Researcher: The target is a carbonic anhydrase from an unclassified Peniophora.

Target sequence: MSQPEFLLANNTAYAVKGIVPTVNFQESLFIPKGEVLKDNKPRYIVVTCMDNRIDPIRALGLEDAAIIRSAGGIAIDADVLRSLIVFQELKQGKEIAVVHHTDCGALRISTEEIHAGPKNIPKDLQFHEFRDVEEGVRRDVRWLKERVQEGVLLEGTTVMGYVIENETGKSYASLSEHHIA

Starting minibinder: GLTYRQRELVIAAKTIFQALVELDDEEKDEVTDAYATYLARATEDELDRVFDLAEQNVEEYAGGPYDFDPDDVRADLDKLRAKVAAAKAELAAQ

A model of the two together, with the target as the first chain:
Amino acid sequence: MSQPEFLLANNTAYAVKGIVPTVNFQESLFIPKGEVLKDNKPRYIVVTCMDNRIDPIRALGLEDAAIIRSAGGIAIDADVLRSLIVFQELKQGKEIAVVHHTDCGALRISTEEIHAGPKNIPKDLQFHEFRDVEEGVRRDVRWLKERVQEGVLLEGTTVMGYVIENETGKSYASLSEHHIA
Amino acid sequence: GLTYRQRELVIAAKTIFQALVELDDEEKDEVTDAYATYLARATEDELDRVFDLAEQNVEEYAGGPYDFDPDDVRADLDKLRAKVAAAKAELAAQ
């Protein structure tokens, strides 16, 4: 089973004409008798940017997902990790999608500049800004995969990164060493 | 209940049908190429399920709220099935 191909195919339908099967065509597909979709635990949890232009459920054609939003979609965060742990305790989902976008404000902020400003920011607070969207996604994916290896997240959890182009709505999987696996 | 994989196949069938009734030929090709890539790794039973579900939508919604020619949609489904077979053959050659 390959998470990227399925979600990227759904995204193609979305980007071409706004086709989202669970929203735009609710009576176009019936469920055969005896195959009623039971209440399943959410399969996916998404870590994405707080930017309200990003709708990961529609963009990736997700039927059901938990969504965590942060500045820049950055996953290197104790609160993001806490939320992922709670999601797995309650729902046992093992599919994590990290979704960044090409017009992200995290490309333009600086931890050093924020601390040099007039606000009384806690000295050790890091913002984990990035200068390349794909590198930012790969960093977050790697960090989360390390948490799986350490047993903080459930064994068998998959972590995949995606980039959404704001102008077109098209998405692509972030290229990394883990892309092959 | 349905496994996660079985739900993927239902979603794919649903999205393919909607694409075939709503899109023009160039748009259809883009979407069906994407689903052929996804379906290239499906088993024959999984493919049969996807295409059976899509055909059920054709039968259910012929003459319904969407204006489409069932025979044109069936031809497009046959074309997609051929795309999947070609993609599978390419994977097997690697």

Modeller: All structures and binding effects discussed here are computed predictions rather than measurements.

Researcher: The first design changes binder Asn57 to Phe and Tyr61 to Lys. These helix 3 residues graze target Phe30 and Leu29, respectively. Which way does predicted affinity shift?

Modeller: Downward. Phe57 packs against target Phe30 and Pro32, while Lys61 only brushes target Leu29 and Phe30. The contacts don't explain the drop, and the starting binder remains the parent, the design being built on.

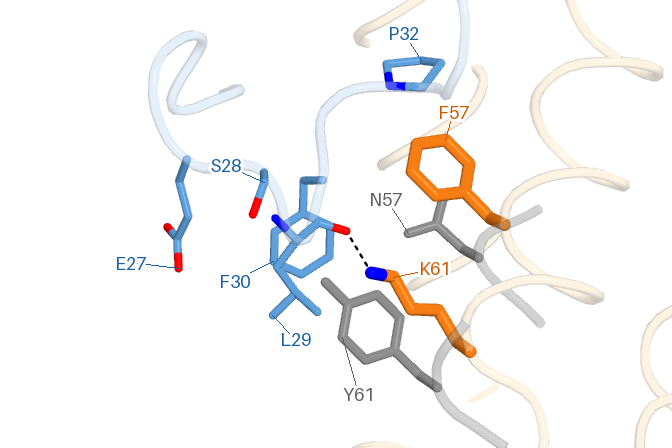
Asn57 to Phe and Tyr61 to Lys near target Leu29, Phe30 and Pro32, with old side chains gray, new ones orange and target residues blue. Dashes in these pictures mark polar contacts in a single prediction; the text follows the consensus of the predictions, so the two can differ.

Researcher: Take Leu23 to Phe with Asn57 to Glu. Binder Leu23, in the loop after helix 1, packs against target Val16, Lys17 and Ile19; Asn57 grazes target Phe30. Is modelled binding impaired?

Modeller: Yes, severely, and no reliable pose emerges. The ring may fit leucine's site badly, or the new charge may be unwelcome beside target Phe30.

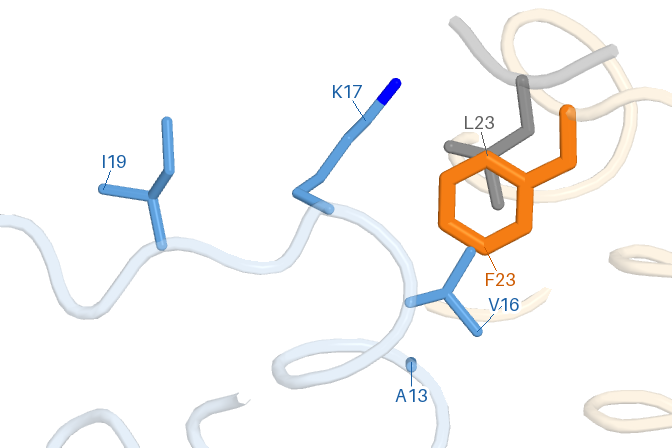
Leu23 to Phe near target Val16, Lys17 and Ile19.

Researcher: Consider Phe17 to Leu, Gln18 to Glu and Tyr38 to Gln. Binder Phe17 has no stable contact, Gln18 rests on target Ile19, and Tyr38, in helix 2, lies against target Glu5 and Phe6. Is affinity gained or lost?

Modeller: It is predicted to be lost. Leu17 reaches target Phe30, but Glu18 hardly meets target Ile19, and Gln38 keeps only target Phe6. Giving up the broad tyrosine ring may cost useful packing.

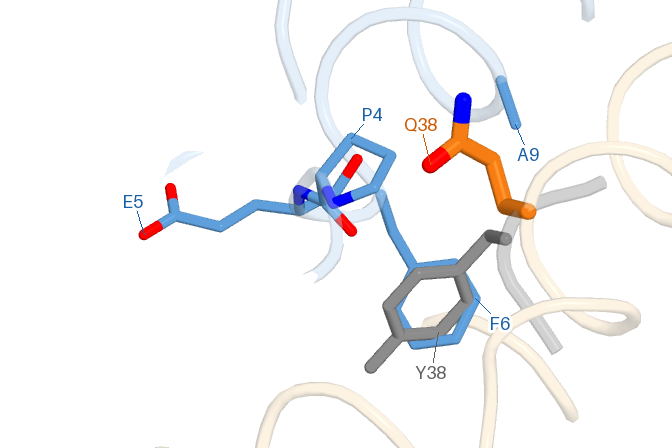
Tyr38 to Gln near target Glu5, Phe6 and Ala9.

Researcher: Next come Tyr4 to Ser, Glu8 to Asp and Asn57 to Ala. In helix 1, binder Tyr4 hydrogen-bonds to target Lys41's backbone, Glu8 salt-bridges target Arg43 and touches target Phe6, and both pack on that arginine. Asn57 grazes target Phe30. Is this a poorer binder than the parent?

Modeller: No, it is predicted to be better and becomes the parent. The pose shifts: Ser4 hydrogen-bonds to target Arg43 through backbone and side chain, Asp8 keeps the salt bridge, and Ala57 still only grazes. Binder Lys14 gains a salt bridge to target Glu63 as binder Arg7 loses its own. Shorter side chains may let helix 1 settle better.

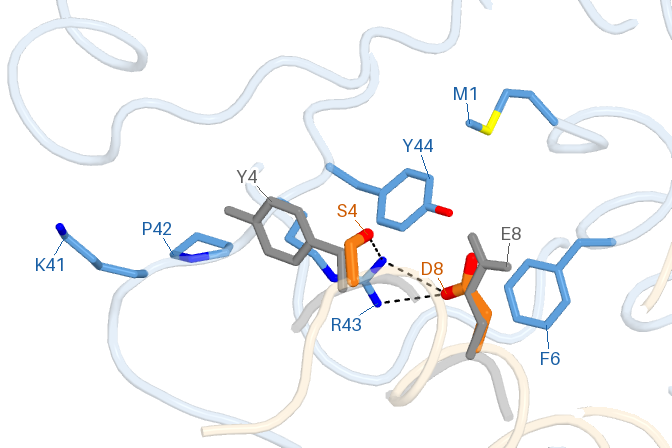
Glu8 to Asp and Tyr4 to Ser near target Phe6, Lys41, Arg43 and Tyr44.

Researcher: Now Ala13 to Gly and Glu22 to Val, both in helix 1. Binder Ala13 packs against target Phe30, and Glu22 skims target Ile19. Which direction does affinity take?

Modeller: It likely drops steeply, with no dependable pose. Glycine and branched valine both favor helices less than the residues they replace, so helix 1 may suffer.

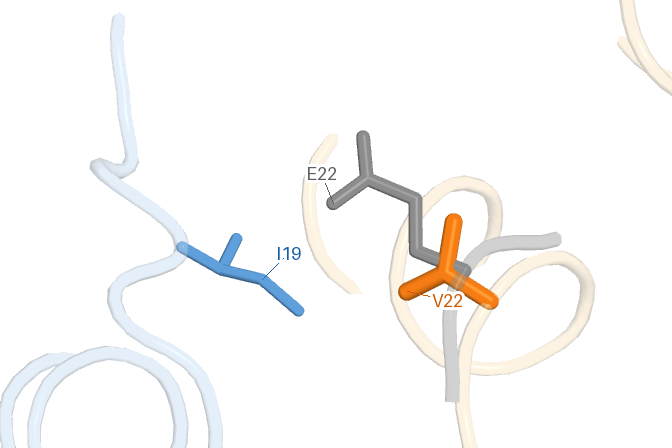
Glu22 to Val beside target Ile19.

Researcher: Do Ala19 to Leu and Leu23 to Ala impair binding? Binder Ala19, in helix 1, brushes target Ile19, and Leu23 covers target Val16, Lys17 and Ile19.

Modeller: Yes, predicted binding is far weaker. Leu19 packs against target Ile19, but Ala23 retains only a faint touch on target Lys17. Alanine is probably too small to cover this hydrophobic patch.

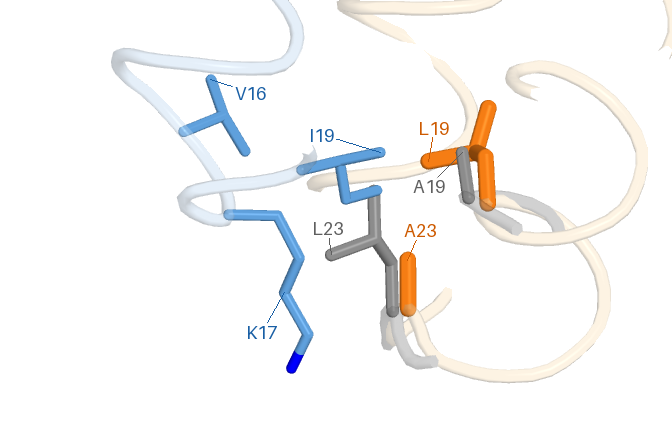
Leu23 to Ala and Ala19 to Leu near target Val16, Lys17 and Ile19.

Researcher: Binder Leu23 covers that same patch, while Tyr35, in helix 2, packs against target Ala9 and hydrogen-bonds to target Asn10. Do Leu23 to Gln and Tyr35 to Val gain or lose affinity?

Modeller: They lose a great deal of predicted affinity, and the pose is uncertain. Glutamine brings polarity to a greasy site, and valine lacks tyrosine's reach and hydroxyl. Either could be responsible.

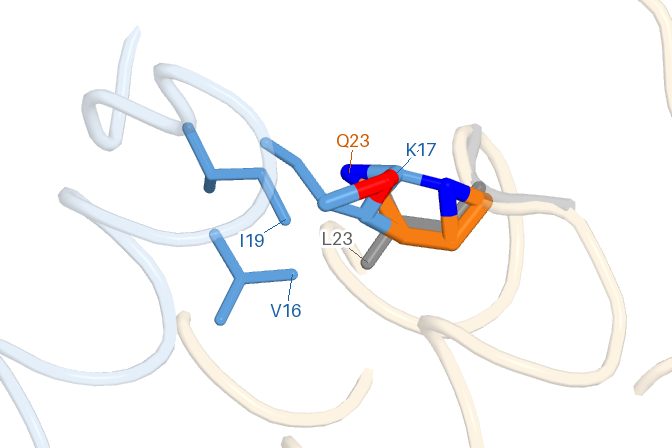
Leu23 to Gln near target Val16, Lys17 and Ile19.

Researcher: What about Glu22 to Gln with Thr37 to Ile? Binder Glu22 skims target Ile19, and Thr37, in helix 2, skims target Glu5. Is this design poorer than the parent?

Modeller: No, it is a better binder in the predictions, and both replacements carry forward. Gln22 now packs against target Ile19, and Ile37 against target Glu5. A neutral amide plausibly lies against a hydrocarbon side chain more easily than a carboxylate does.

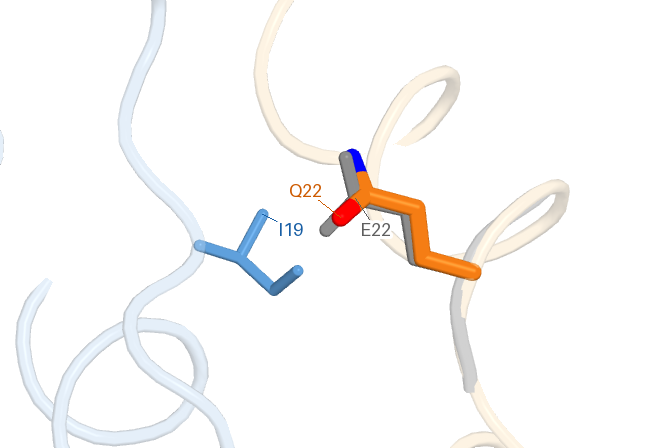
Glu22 to Gln beside target Ile19, with the old binder laid onto the new pose.

Researcher: Take Asp8 to Glu and Gln22 to Glu. Binder Asp8 touches target Phe6, salt-bridges target Arg43 and hydrogen-bonds to target Tyr44; Gln22 rests on target Ile19. Which way does affinity move?

Modeller: Downward, by prediction. Glu8 keeps those interactions, but binder Ser4 loses its hydrogen bonds to target Arg43, and Glu22 scarcely reaches target Ile19. Extra length at position 8 may displace Ser4, and the charge at 22 may also contribute.

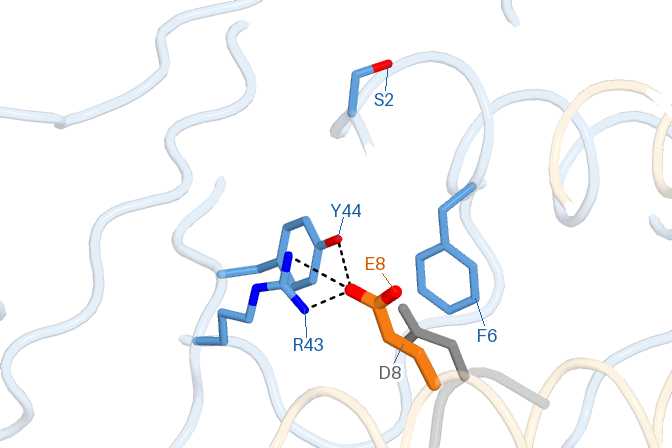
Asp8 to Glu near target Phe6, Arg43 and Tyr44.

Researcher: Do Val31 to Glu and Leu53 to Arg impair binding? Binder Val31, in helix 2, sits on target Thr12, Ala13 and Val16. Leu53, in helix 3, sits on target Phe25, Leu29 and Phe30.

Modeller: Yes, the modelled loss is large, and no trustworthy pose remains. Both replacements put charges against mostly nonpolar surfaces, where shedding water is probably costly.

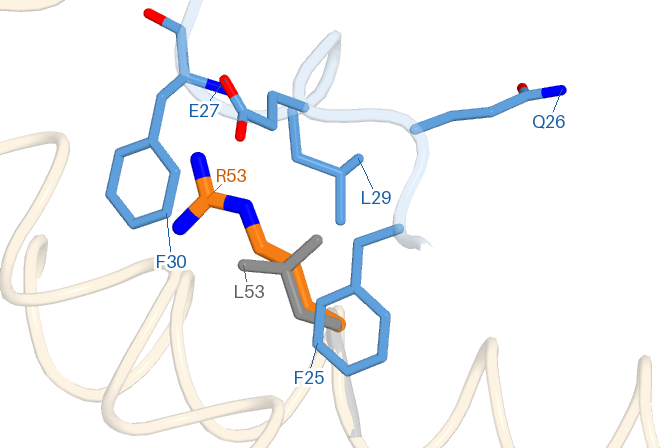
Leu53 to Arg near target Phe25, Leu29 and Phe30, with the variant laid onto the parent's pose.

Researcher: Consider Ser4 to Asn and Lys14 to Tyr. Binder Ser4 hydrogen-bonds to target Arg43. Lys14, in helix 1, packs against target Pro21 and Phe25 and salt-bridges target Glu63. Does affinity rise or fall?

Modeller: It is expected to fall. Asn4 preserves the hydrogen bonds, whereas Tyr14 packs only against target Val23. The lost charge pair is a likely cause, although binder Asp8 also loses its bond to target Tyr44.

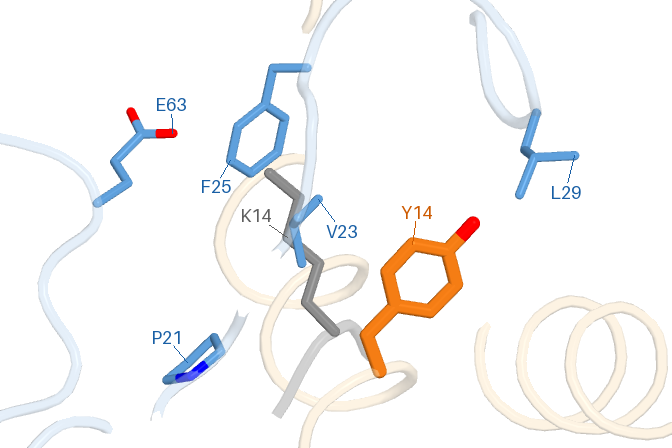
Lys14 to Tyr near target Pro21, Val23, Phe25 and Glu63.

Researcher: Now Tyr35 to Leu and Arg49 to Glu. Binder Tyr35 contacts target Ala9 and Asn10. Arg49, in helix 3, packs against target Leu29 and Phe30 and hydrogen-bonds to that leucine's backbone. Is this a poorer binder?

Modeller: Yes, far poorer in the predictions, with no convincing pose. Leucine cannot hydrogen-bond to target Asn10, and glutamate cannot donate to a backbone carbonyl, so both replacements may matter.

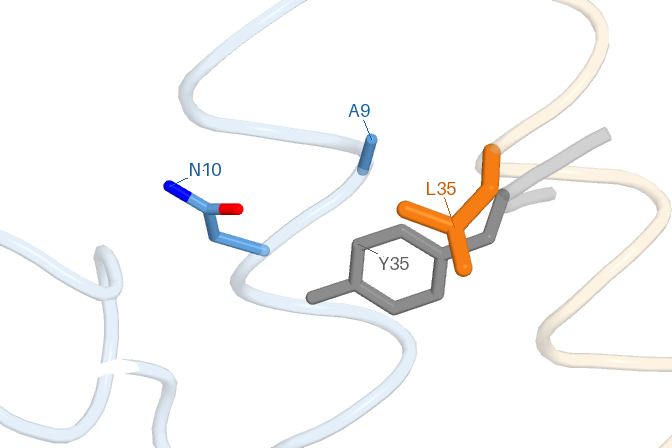
Tyr35 to Leu near target Ala9 and Asn10.

Researcher: Which way do Ala13 to Tyr and Tyr35 to Phe shift affinity? Binder Ala13 now touches target Phe25, and Tyr35 packs against target Ala9 and hydrogen-bonds to target Asn10.

Modeller: Predicted affinity goes down. Tyr13 reaches target Phe30 and hydrogen-bonds to target Leu29's backbone. Phe35 keeps target Ala9 but loses the bonds to target Asn10. The hydroxyl seems useful, though the added bulk at 13 could share the blame.

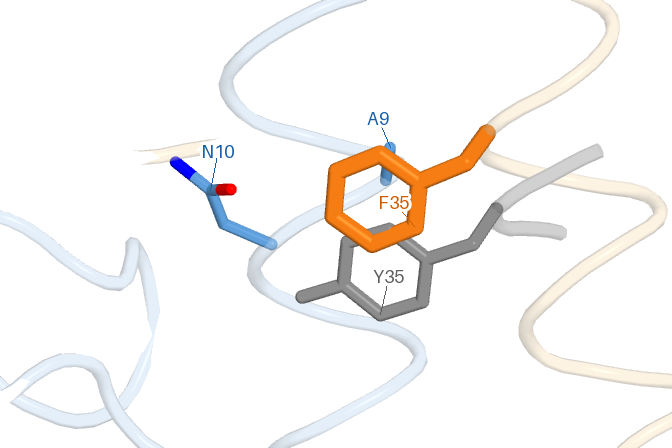
Tyr35 to Phe near target Ala9 and Asn10.

Researcher: Do Asp8 to Asn and Arg41 to Asp impair binding? Binder Asp8 contacts target Phe6, Arg43 and Tyr44, salt-bridging the arginine. Arg41, in the loop after helix 2, grazes target Glu5.

Modeller: No, modelled binding improves, and this becomes the parent. Asn8 still touches target Phe6 and hydrogen-bonds to target Arg43 and Tyr44, so the salt bridge appears dispensable. Asp41 packs against target Met1 and hydrogen-bonds to its backbone, perhaps benefiting from the positive amino terminus.

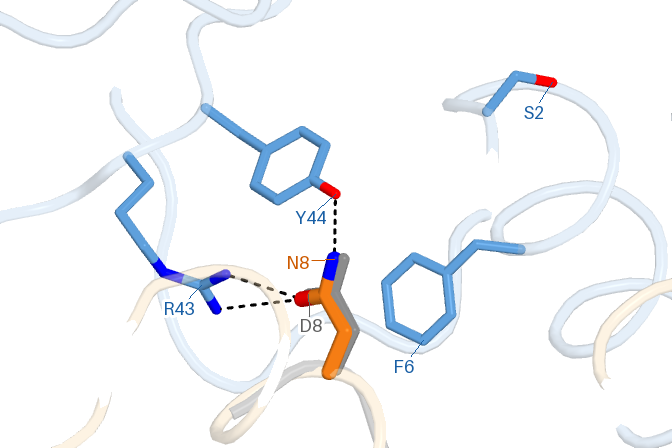
Asp8 to Asn near target Phe6, Arg43 and Tyr44.

Researcher: Take Gln18 to Ala and Glu30 to Gln. Binder Gln18 hydrogen-bonds to the target's loop at Val20, Thr22 and Val23, and Glu30, in helix 2, packs against target Thr12 and Val16. Is affinity gained or lost?

Modeller: Neither; predicted affinity is about the same, and the parent stays. Both new residues make only glancing contact, while binder Lys14 gains a salt bridge to target Glu27. That may compensate, or the lost bonds may be worth little more than bonds to water.

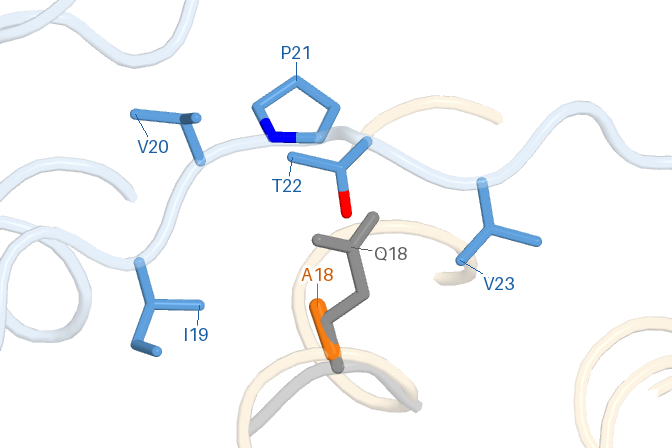
Gln18 to Ala near target Val20, Thr22 and Val23.

Researcher: Next are Gln22 to Asn, Val31 to Ile and Tyr61 to Gln. Binder Gln22 rests on target Ile19, Val31 on target Thr12 and Ala13, and Tyr61 on target Val23. Is this design poorer than the parent?

Modeller: Yes, it is predicted to be much poorer, and its pose is unreliable. Isoleucine may crowd a snug site, while the other replacements may remove packing, but the cause is unresolved.

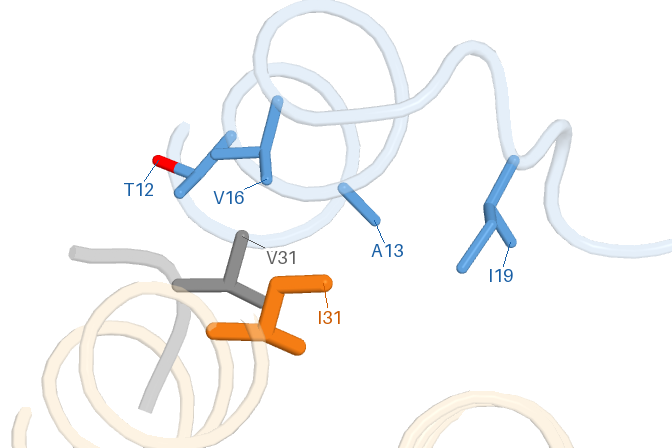
Val31 to Ile near target Thr12, Ala13 and Val16.

Researcher: Consider Asn8 to Glu, Lys14 to Phe and Glu30 to Ile. Binder Asn8 hydrogen-bonds to target Arg43 and Tyr44, Lys14 bonds to target Glu63 and Val23's backbone, and Glu30 lies against target Thr12 and Val16. Which way does affinity shift?

Modeller: Sharply downward, by prediction. Glu8 keeps target Tyr44 but loses target Arg43. Phe14 packs against target Phe25 and Phe30 without lysine's polar bonds, and Ile30 makes only light contact. Added hydrophobic surface apparently cannot repay those lost bonds.

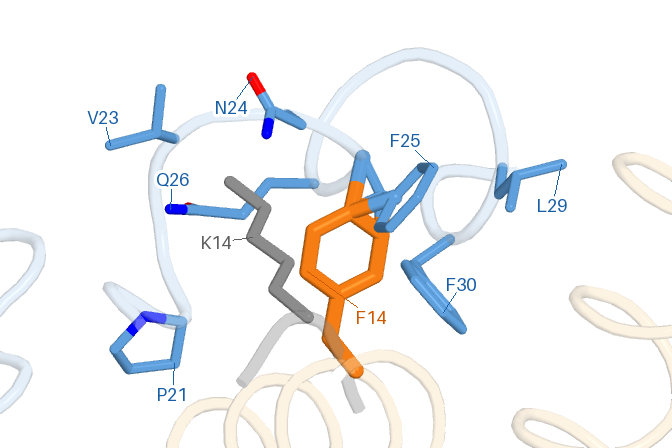
Lys14 to Phe near target Val23, Phe25 and Phe30.

Researcher: Which design is best overall?

Modeller: The one carrying Tyr4 to Ser, Glu8 to Asn, Glu22 to Gln, Thr37 to Ile, Arg41 to Asp and Asn57 to Ala. It is predicted to bind far better than the start, with a confidently modelled interface.

Its sequence: GLTSRQRNLVIAAKTIFQALVQLDDEEKDEVTDAYAIYLADATEDELDRVFDLAEQAVEEYAGGPYDFDPDDVRADLDKLRAKVAAAKAELAAQ

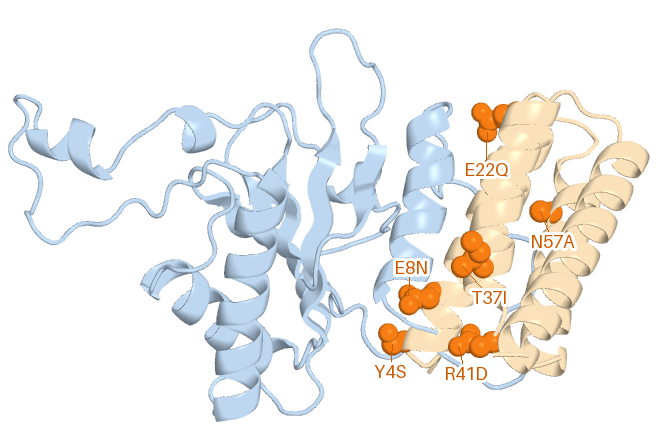
The whole final complex, target pale blue and binder pale orange, with side chains that differ from the start as orange spheres.

Researcher: What does this target want from a binder?

Modeller: Replacements always come in groups here, so individual preferences are inferences. The predictions favor short polar residues at binder positions 4 and 8, facing target Arg43 and Tyr44, and lysine at 14, pairing with target Glu63. Aspartate at 41 suits target Met1, and tyrosine at 35 supplies a hydroxyl for target Asn10.

For packing, they favor binder Leu23 and Gln22 around target Ile19, Val31 against target Thr12 and Ala13, Tyr38 over target Phe6, and Leu53 against target Phe25 and Phe30, with alanines at 13 and 57.

They disfavor charges on those nonpolar patches, glutamate at binder position 8, aromatic rings at 14, and replacing binder Leu23, Val31 or Tyr35, even with similar residues.